The starting design was a nanobody (VHH) set against a NIPSNAP domain-containing protein from Pseudomonadota. Every structure and binding outcome described here came from a predictive model rather than from experiment.

Target sequence: MTRLVEIRTYRLKPGVAEAFHHAVHTVAVPMLKSRNMDVVAYGHSDHEEATYYLIRSYASRAALEAEQDAFYGSSEWKNGPRAELVDRIETYMNTLIWLSEDAIISMRELNKA

Starting nanobody: DVQLVESGGGSVQAGGSLRLSCAASGKTLLLQAMGWFRQAPGKEREGVAAGSRNRGKTYYADSVKGRFTVSLDNAENTVYLQMNSLKPEDTALYYCAAQDMGQFSLYKESSYDYWGQGTQVTVSS

Co-folded model of the target and the binder:
Amino acid sequence: MTRLVEIRTYRLKPGVAEAFHHAVHTVAVPMLKSRNMDVVAYGHSDHEEATYYLIRSYASRAALEAEQDAFYGSSEWKNGPRAELVDRIETYMNTLIWLSEDAIISMRELNKA
Amino acid sequence: DVQLVESGGGSVQAGGSLRLSCAASGKTLLLQAMGWFRQAPGKEREGVAAGSRNRGKTYYADSVKGRFTVSLDNAENTVYLQMNSLKPEDTALYYCAAQDMGQFSLYKESSYDYWGQGTQVTVSS
């Protein structure tokens, strides 16, 4: 069985990667998980510039849109971590690909440490 | 942050036309959509028209289809609302709104993160 995987890469403002990661790790990811959204992996990317990845999976394109609309439109996000995170982002790119469950399981190992 | 500034409101007789403009400034690279909401006295704010910047989608409320046209100028970070065949029931405070990344609904108020102060449109009989 396959799932739709969003690979999101952020380019961040210089010097903010640690603060961004702290807010993602301690606030945003727990919030996403509390809504039963599947956070596959996240962290610093291996780039010279300040870059960061967030990998999530969804049952379909429709599920992705509905779940993200509900999350990013929520008062908990808007009144919580949004400003801190968004202010640190210069730009981003999303890649959407269909992956097997086995591939996703392997991908979760990125955050085992 | 993003700031939205509306212009083009005013008074017009029924059957007339107005063109609203809204310019976005600040951190506009992350915006996915721009559009228009309106609030008449004593009523809830409602979606009027919106367009996605990169997905080729538009939304129009049933009450304005065929009369209003939304268009976006991505190079100028500006959204327009051409309002033709105006009716007294179109009288409202019209708000420009912009949607941040990660949101997709064009019609839901909760899917918009940035809002202008509004511009008044008054349509007299």

Residues are numbered sequentially along each chain, not by an antibody scheme, and all mutations were in the nanobody. Its CDR1 lay along the target's V86 to Y92 stretch, while R55 in CDR2 paired with target E65. CDR3 covered the helical face from target L64 to Y72, and its D100 and D113 formed salt bridges with target R82. Each step was compared with the parent, the best design up to that point.

The first step combined R55H in CDR2 with D100V, G102H and S105Y in CDR3, and computed binding fell sharply. The model could not place this variant reliably. The mutations removed the charges that had paired with target E65 and R82 and added bulk near D69, but no single cause could be identified.

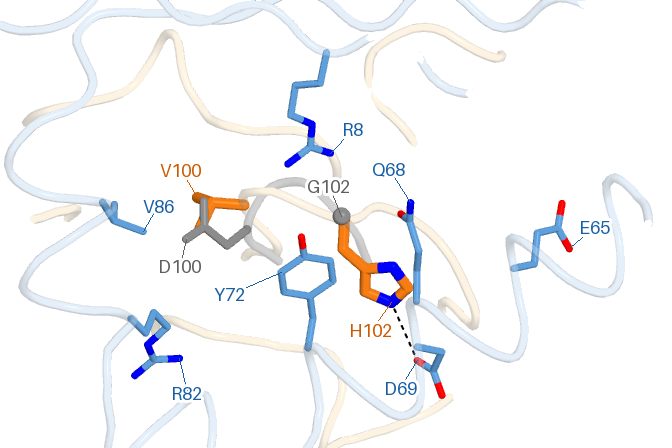
G102H and D100V near target R8, Y72 and R82, with old side chains gray, new ones orange and target residues blue. Dashes in these pictures mark polar contacts in a single prediction; only those that persist from model to model count as bonds in the text.

K27Y and L30F in CDR1, together with G102Y in CDR3, underperformed in silico. Binder K27 had hydrogen bonded to the backbone of target V86, D87 and I89, whereas tyrosine only grazed target K13. F30 traded packing on target I89 for E90, and Y102 settled against target Y72. The added aromatic surface may not have repaid the lost hydrogen bonds.

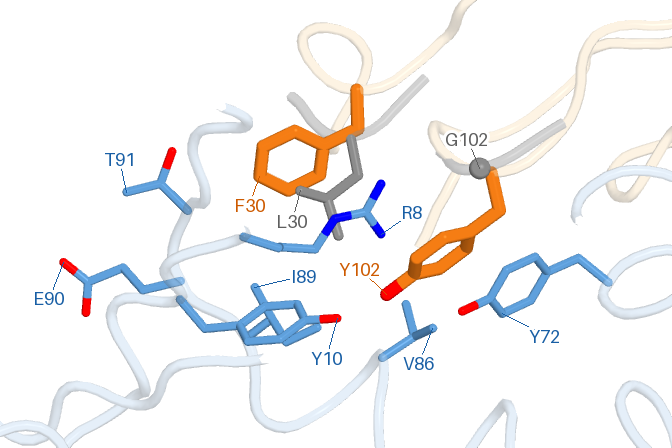
L30F and G102Y beside target Y72, I89, E90 and T91.

S111L in CDR3 left computed binding about level. Leucine packed on target D69, which serine had only brushed, but the backbone hydrogen bond from binder Y112 to target K78 disappeared. The parent was retained.

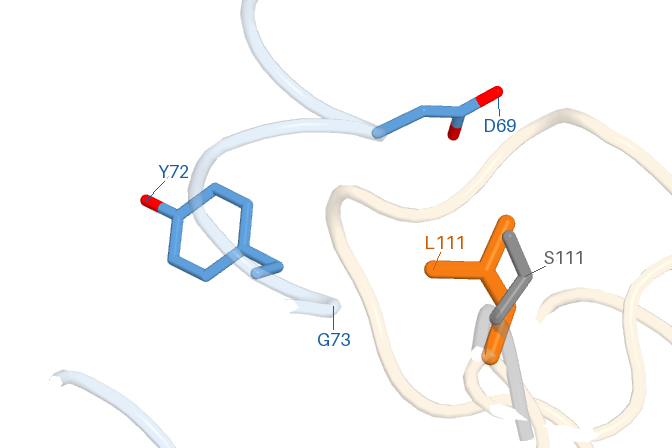
S111L with target D69, Y72 and G73.

N54D in CDR2, with F104Y and S111L in CDR3, outperformed the parent in silico and replaced it. Position 54 had no lasting target contact either way, and L111 again packed on target D69. Where F104 had lain across target L64, E65, Q68 and D69, Y104 rested on Q68 and Y72. Tyrosine's hydroxyl might suit that partly polar surface, although its contribution was not isolated.

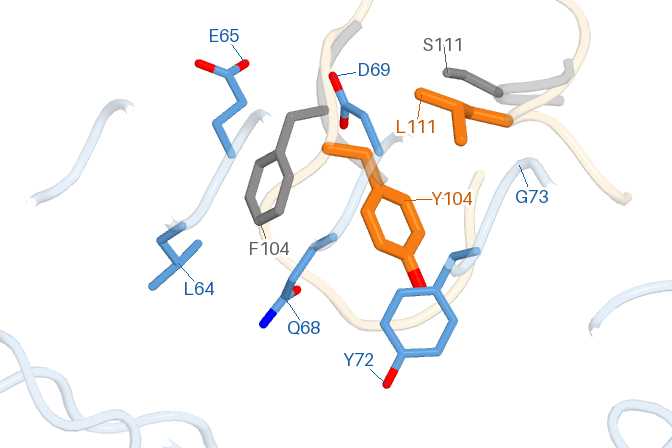
F104Y and S111L along target L64, Q68, D69 and Y72.

With G102D, Y104R, K108R and Y114W, all in CDR3, computed binding dropped steeply, and no dependable pose emerged. In the parent, Y104 had packed on target Q68 and Y72, K108 had paired with target D69, and Y114 had hydrogen bonded to target R82. Disturbing these together while charging position 102 may have been too much.

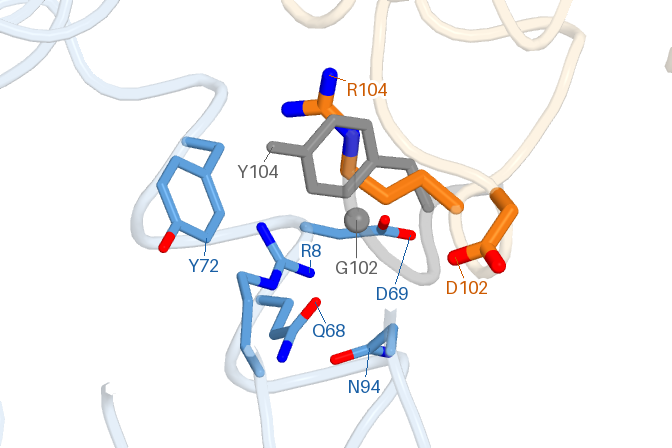
Y104R and G102D near target R8, Q68 and Y72.

Q103G in CDR3 raised computed binding and was carried forward. Glutamine had packed on target L64 and made a backbone hydrogen bond to Q68, while glycine scarcely met the target. Elsewhere, however, binder M101 gained a backbone hydrogen bond to target R8, L30 packed on target Y92, and S110 on target G73. Glycine's flexibility plausibly let the loop seat better.

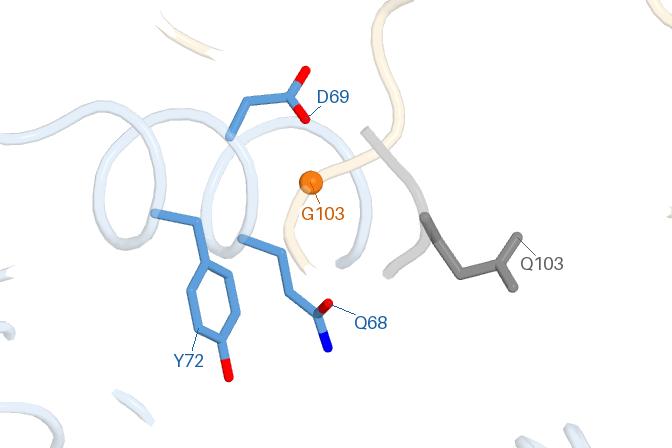
Q103G near target Q68, D69 and Y72, with the old binder overlaid on the new pose.

Next came K27T in CDR1, and computed binding went down. Lysine had reached the backbone of target V86 and I89, but the shorter threonine made no stable contact. Binder L30 also left target I89 and Y92, and M101 lost its bond to R8, despite new contacts from L29 and D100. Lysine's reach to the backbone seemed to outweigh its proximity to the like-charged target K13.

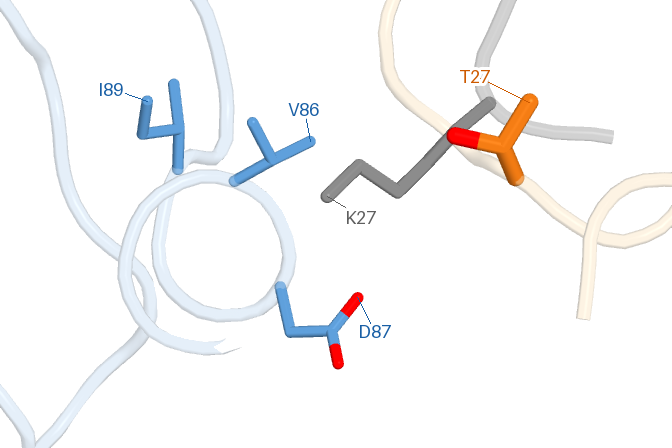
K27T beside target V86, D87 and I89.

G102N in CDR3 outperformed in silico and became the parent. Glycine had only skimmed target Y72, whereas asparagine packed on that ring and hydrogen bonded to target R8. An amide oxygen is a good acceptor for arginine, which probably compensated for the packing that binder L30 lost on target Y92 and M101 on target Y10.

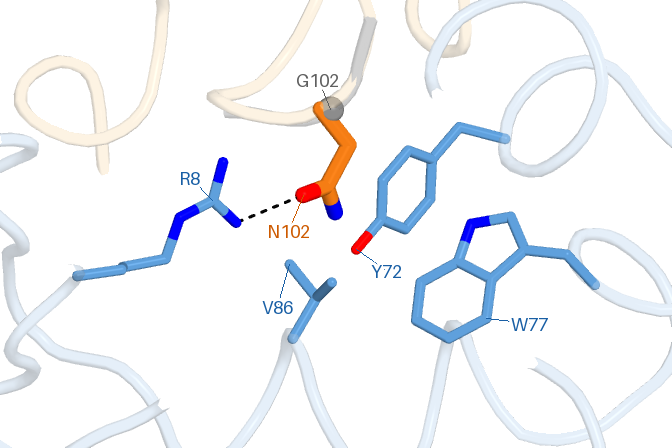
G102N among target R8, Y72, W77 and V86.

Shortening that residue with N102S lowered computed binding. Serine still packed on target Y72 but made no hydrogen bond to R8, presumably for lack of reach. A new bond from binder Y104 to target E6 did not make up the difference.

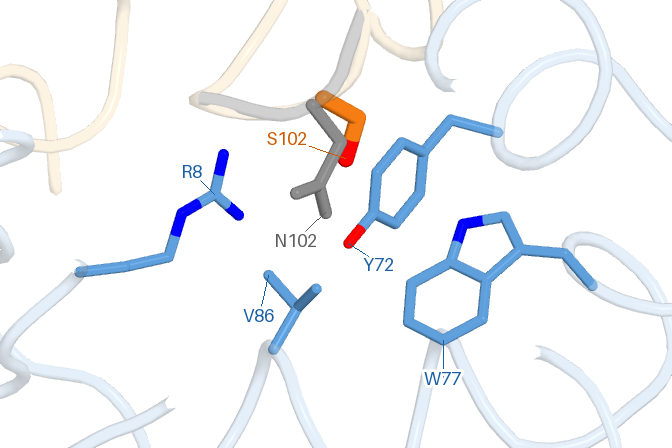
N102S with target R8 and Y72.

L29T and L30V in CDR1, plus S105F in CDR3, underperformed by a wide margin in silico. T29 gained hydrogen bonds to target E90 and T91, but V30 kept only I89, losing T91. F105 packed on target E65, A66 and D69 in place of serine's backbone bond to D69. Binder N102 also lost its bond to target R8, suggesting that CDR3 had shifted unfavorably.

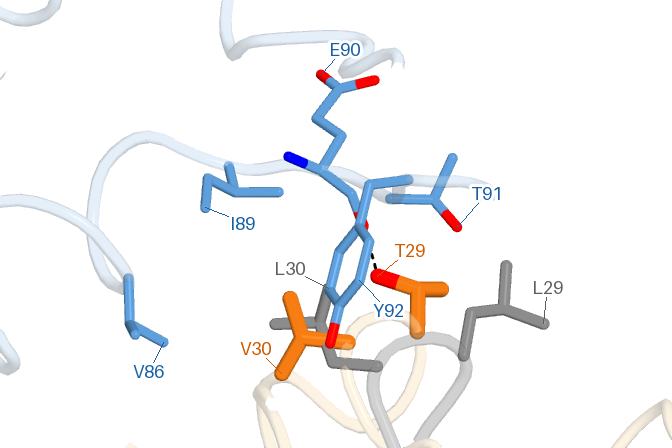
L30V and L29T along target I89, E90, T91 and Y92.

Computed binding also fell a long way when L30V in CDR1 was joined by S110H, L111F and Y112K in CDR3. The placement was too uncertain to read new contacts. The parent's L30 had packed on target I89 and T91, while S110 and L111 had fitted against the D69 to G73 helix, where rings might have been too bulky.

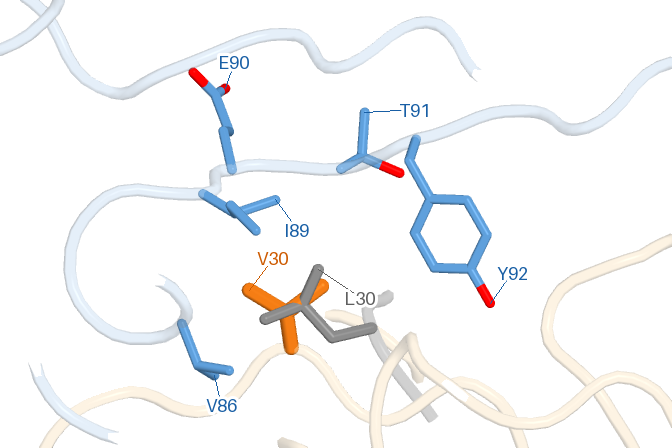
L30V near target I89, T91 and Y92.

S52T in CDR2 made no appreciable difference to computed binding and was not kept. Neither side chain engaged the target consistently.

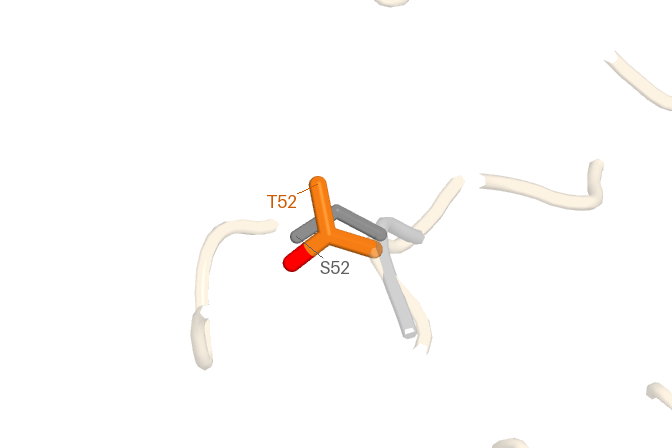
S52T, with no target residue near enough to draw.

S110N in CDR3 performed on a par with the parent in silico. Asparagine preserved serine's packing on target G73 and backbone bond to K78, and added a hydrogen bond to the G73 backbone. That extra bond brought no evident benefit, and the parent stayed.

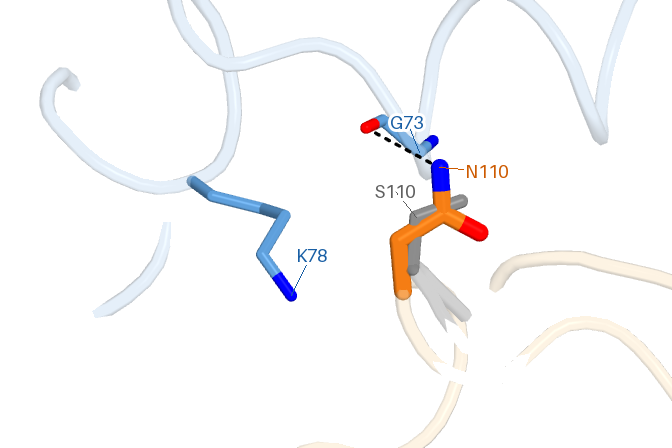
S110N beside target G73 and K78.

N102L in CDR3 sent computed binding far down. Leucine packed on target R8 and Y72, but its side chain cannot hydrogen bond, and binder M101 lost its backbone bond to R8 too. Since leucine is close to asparagine in size, this pointed to a need for polar chemistry beside the arginine.

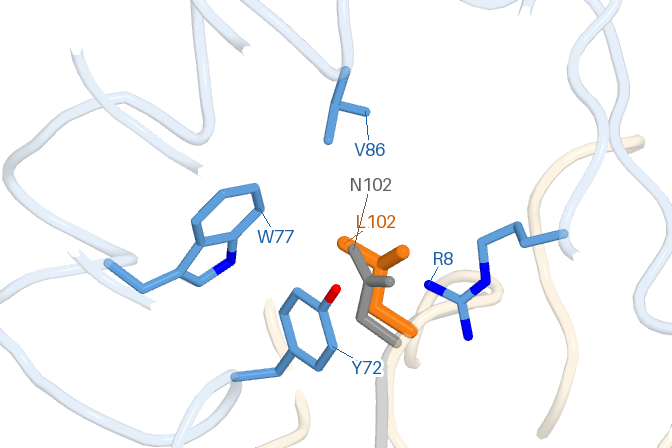
N102L against target R8 and Y72.

L29S in CDR1, with K108D, S110N and Y112F in CDR3, pushed computed binding up, giving a new parent. S29 hydrogen bonded to the backbone of target E90, which leucine had hardly contacted. N110 kept serine's contacts with target G73 and K78, while D108 and F112 stayed off the target. Binder K27 gained packing on target I89, and L111 on G73. S110N had been neutral alone, but credit could not be divided further.

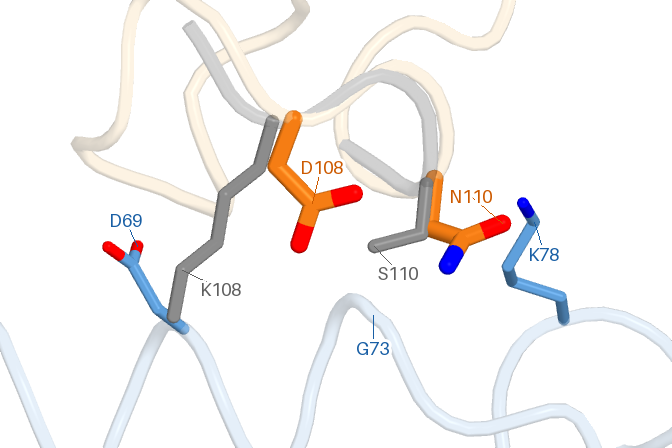
S110N and K108D near target D69, G73 and K78.

L111K in CDR3 underperformed in silico. Lysine kept contact with target D69 and G73 but lost Y72, and formed no salt bridge with D69. Binder K27 and N110 also lost packing, although K57 paired with target E65. Because serine had earlier done about as well as leucine, the long, charged side chain was the likelier problem.

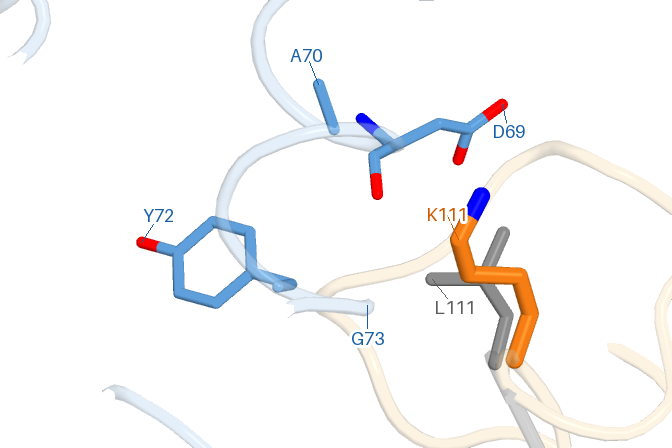
L111K beside target D69, Y72 and G73.

L30M in CDR1, with N102G and Y104K in CDR3, produced a large fall in computed binding. M30 exchanged target T91 for E90. G102 gave up the hydrogen bond to target R8 and the packing on Y72, while K104 lost the tyrosine's packing on L64 and Q68. The reversal of G102N probably contributed, though the mutations were not separated.

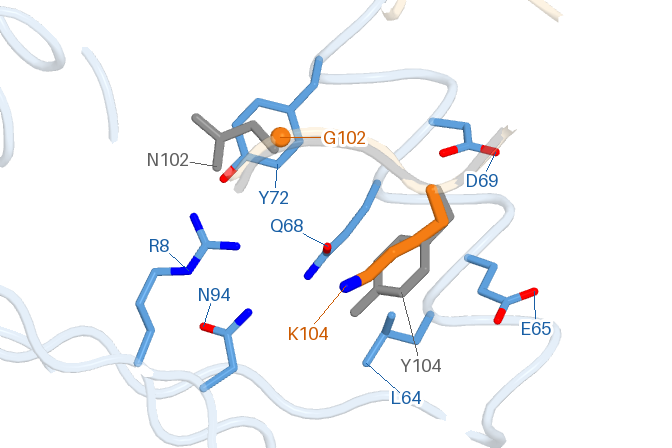
Y104K and N102G near target R8, L64, Q68 and Y72.

The best design overall carried L29S, N54D, G102N, Q103G, F104Y, K108D, S110N, S111L and Y112F. It far outperformed the start in silico, and its interface was predicted with confidence.

Final nanobody: DVQLVESGGGSVQAGGSLRLSCAASGKTSLLQAMGWFRQAPGKEREGVAAGSRDRGKTYYADSVKGRFTVSLDNAENTVYLQMNSLKPEDTALYYCAAQDMNGYSLYDENLFDYWGQGTQVTVSS

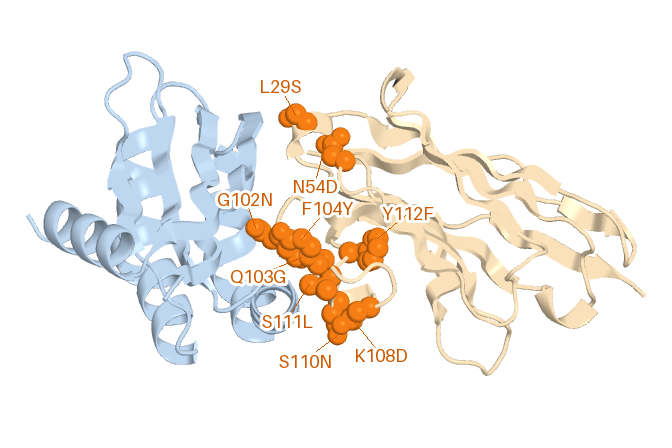
The final complex, with the target pale blue, the binder pale orange and side chains that differ from the start as orange spheres.

For this target, the predictions favored a binder that held the V86 to Y92 stretch with CDR1 and the neighboring helices with CDR3. Single mutations gave the clearest guidance: lysine at binder position 27 to reach the target backbone, asparagine at 102 to bond with target R8 and pack on Y72, and glycine at 103.

With less direct support, the predictions favored serine at binder position 29, leucine at 30 and methionine at 101 along target I89 to Y92, and an aromatic at 104 on target L64 to Q68. Binder D100, D113 and Y114 held target R82, while S105 and N110 made backbone bonds to target D69 and K78. The substitutions to avoid were threonine at binder position 27, serine or especially leucine at 102, and lysine at 111. Every combination that put a bulky ring at 102, 105 or 110, or a positive charge at 104, also lowered computed binding, though none of those mutations was tested alone.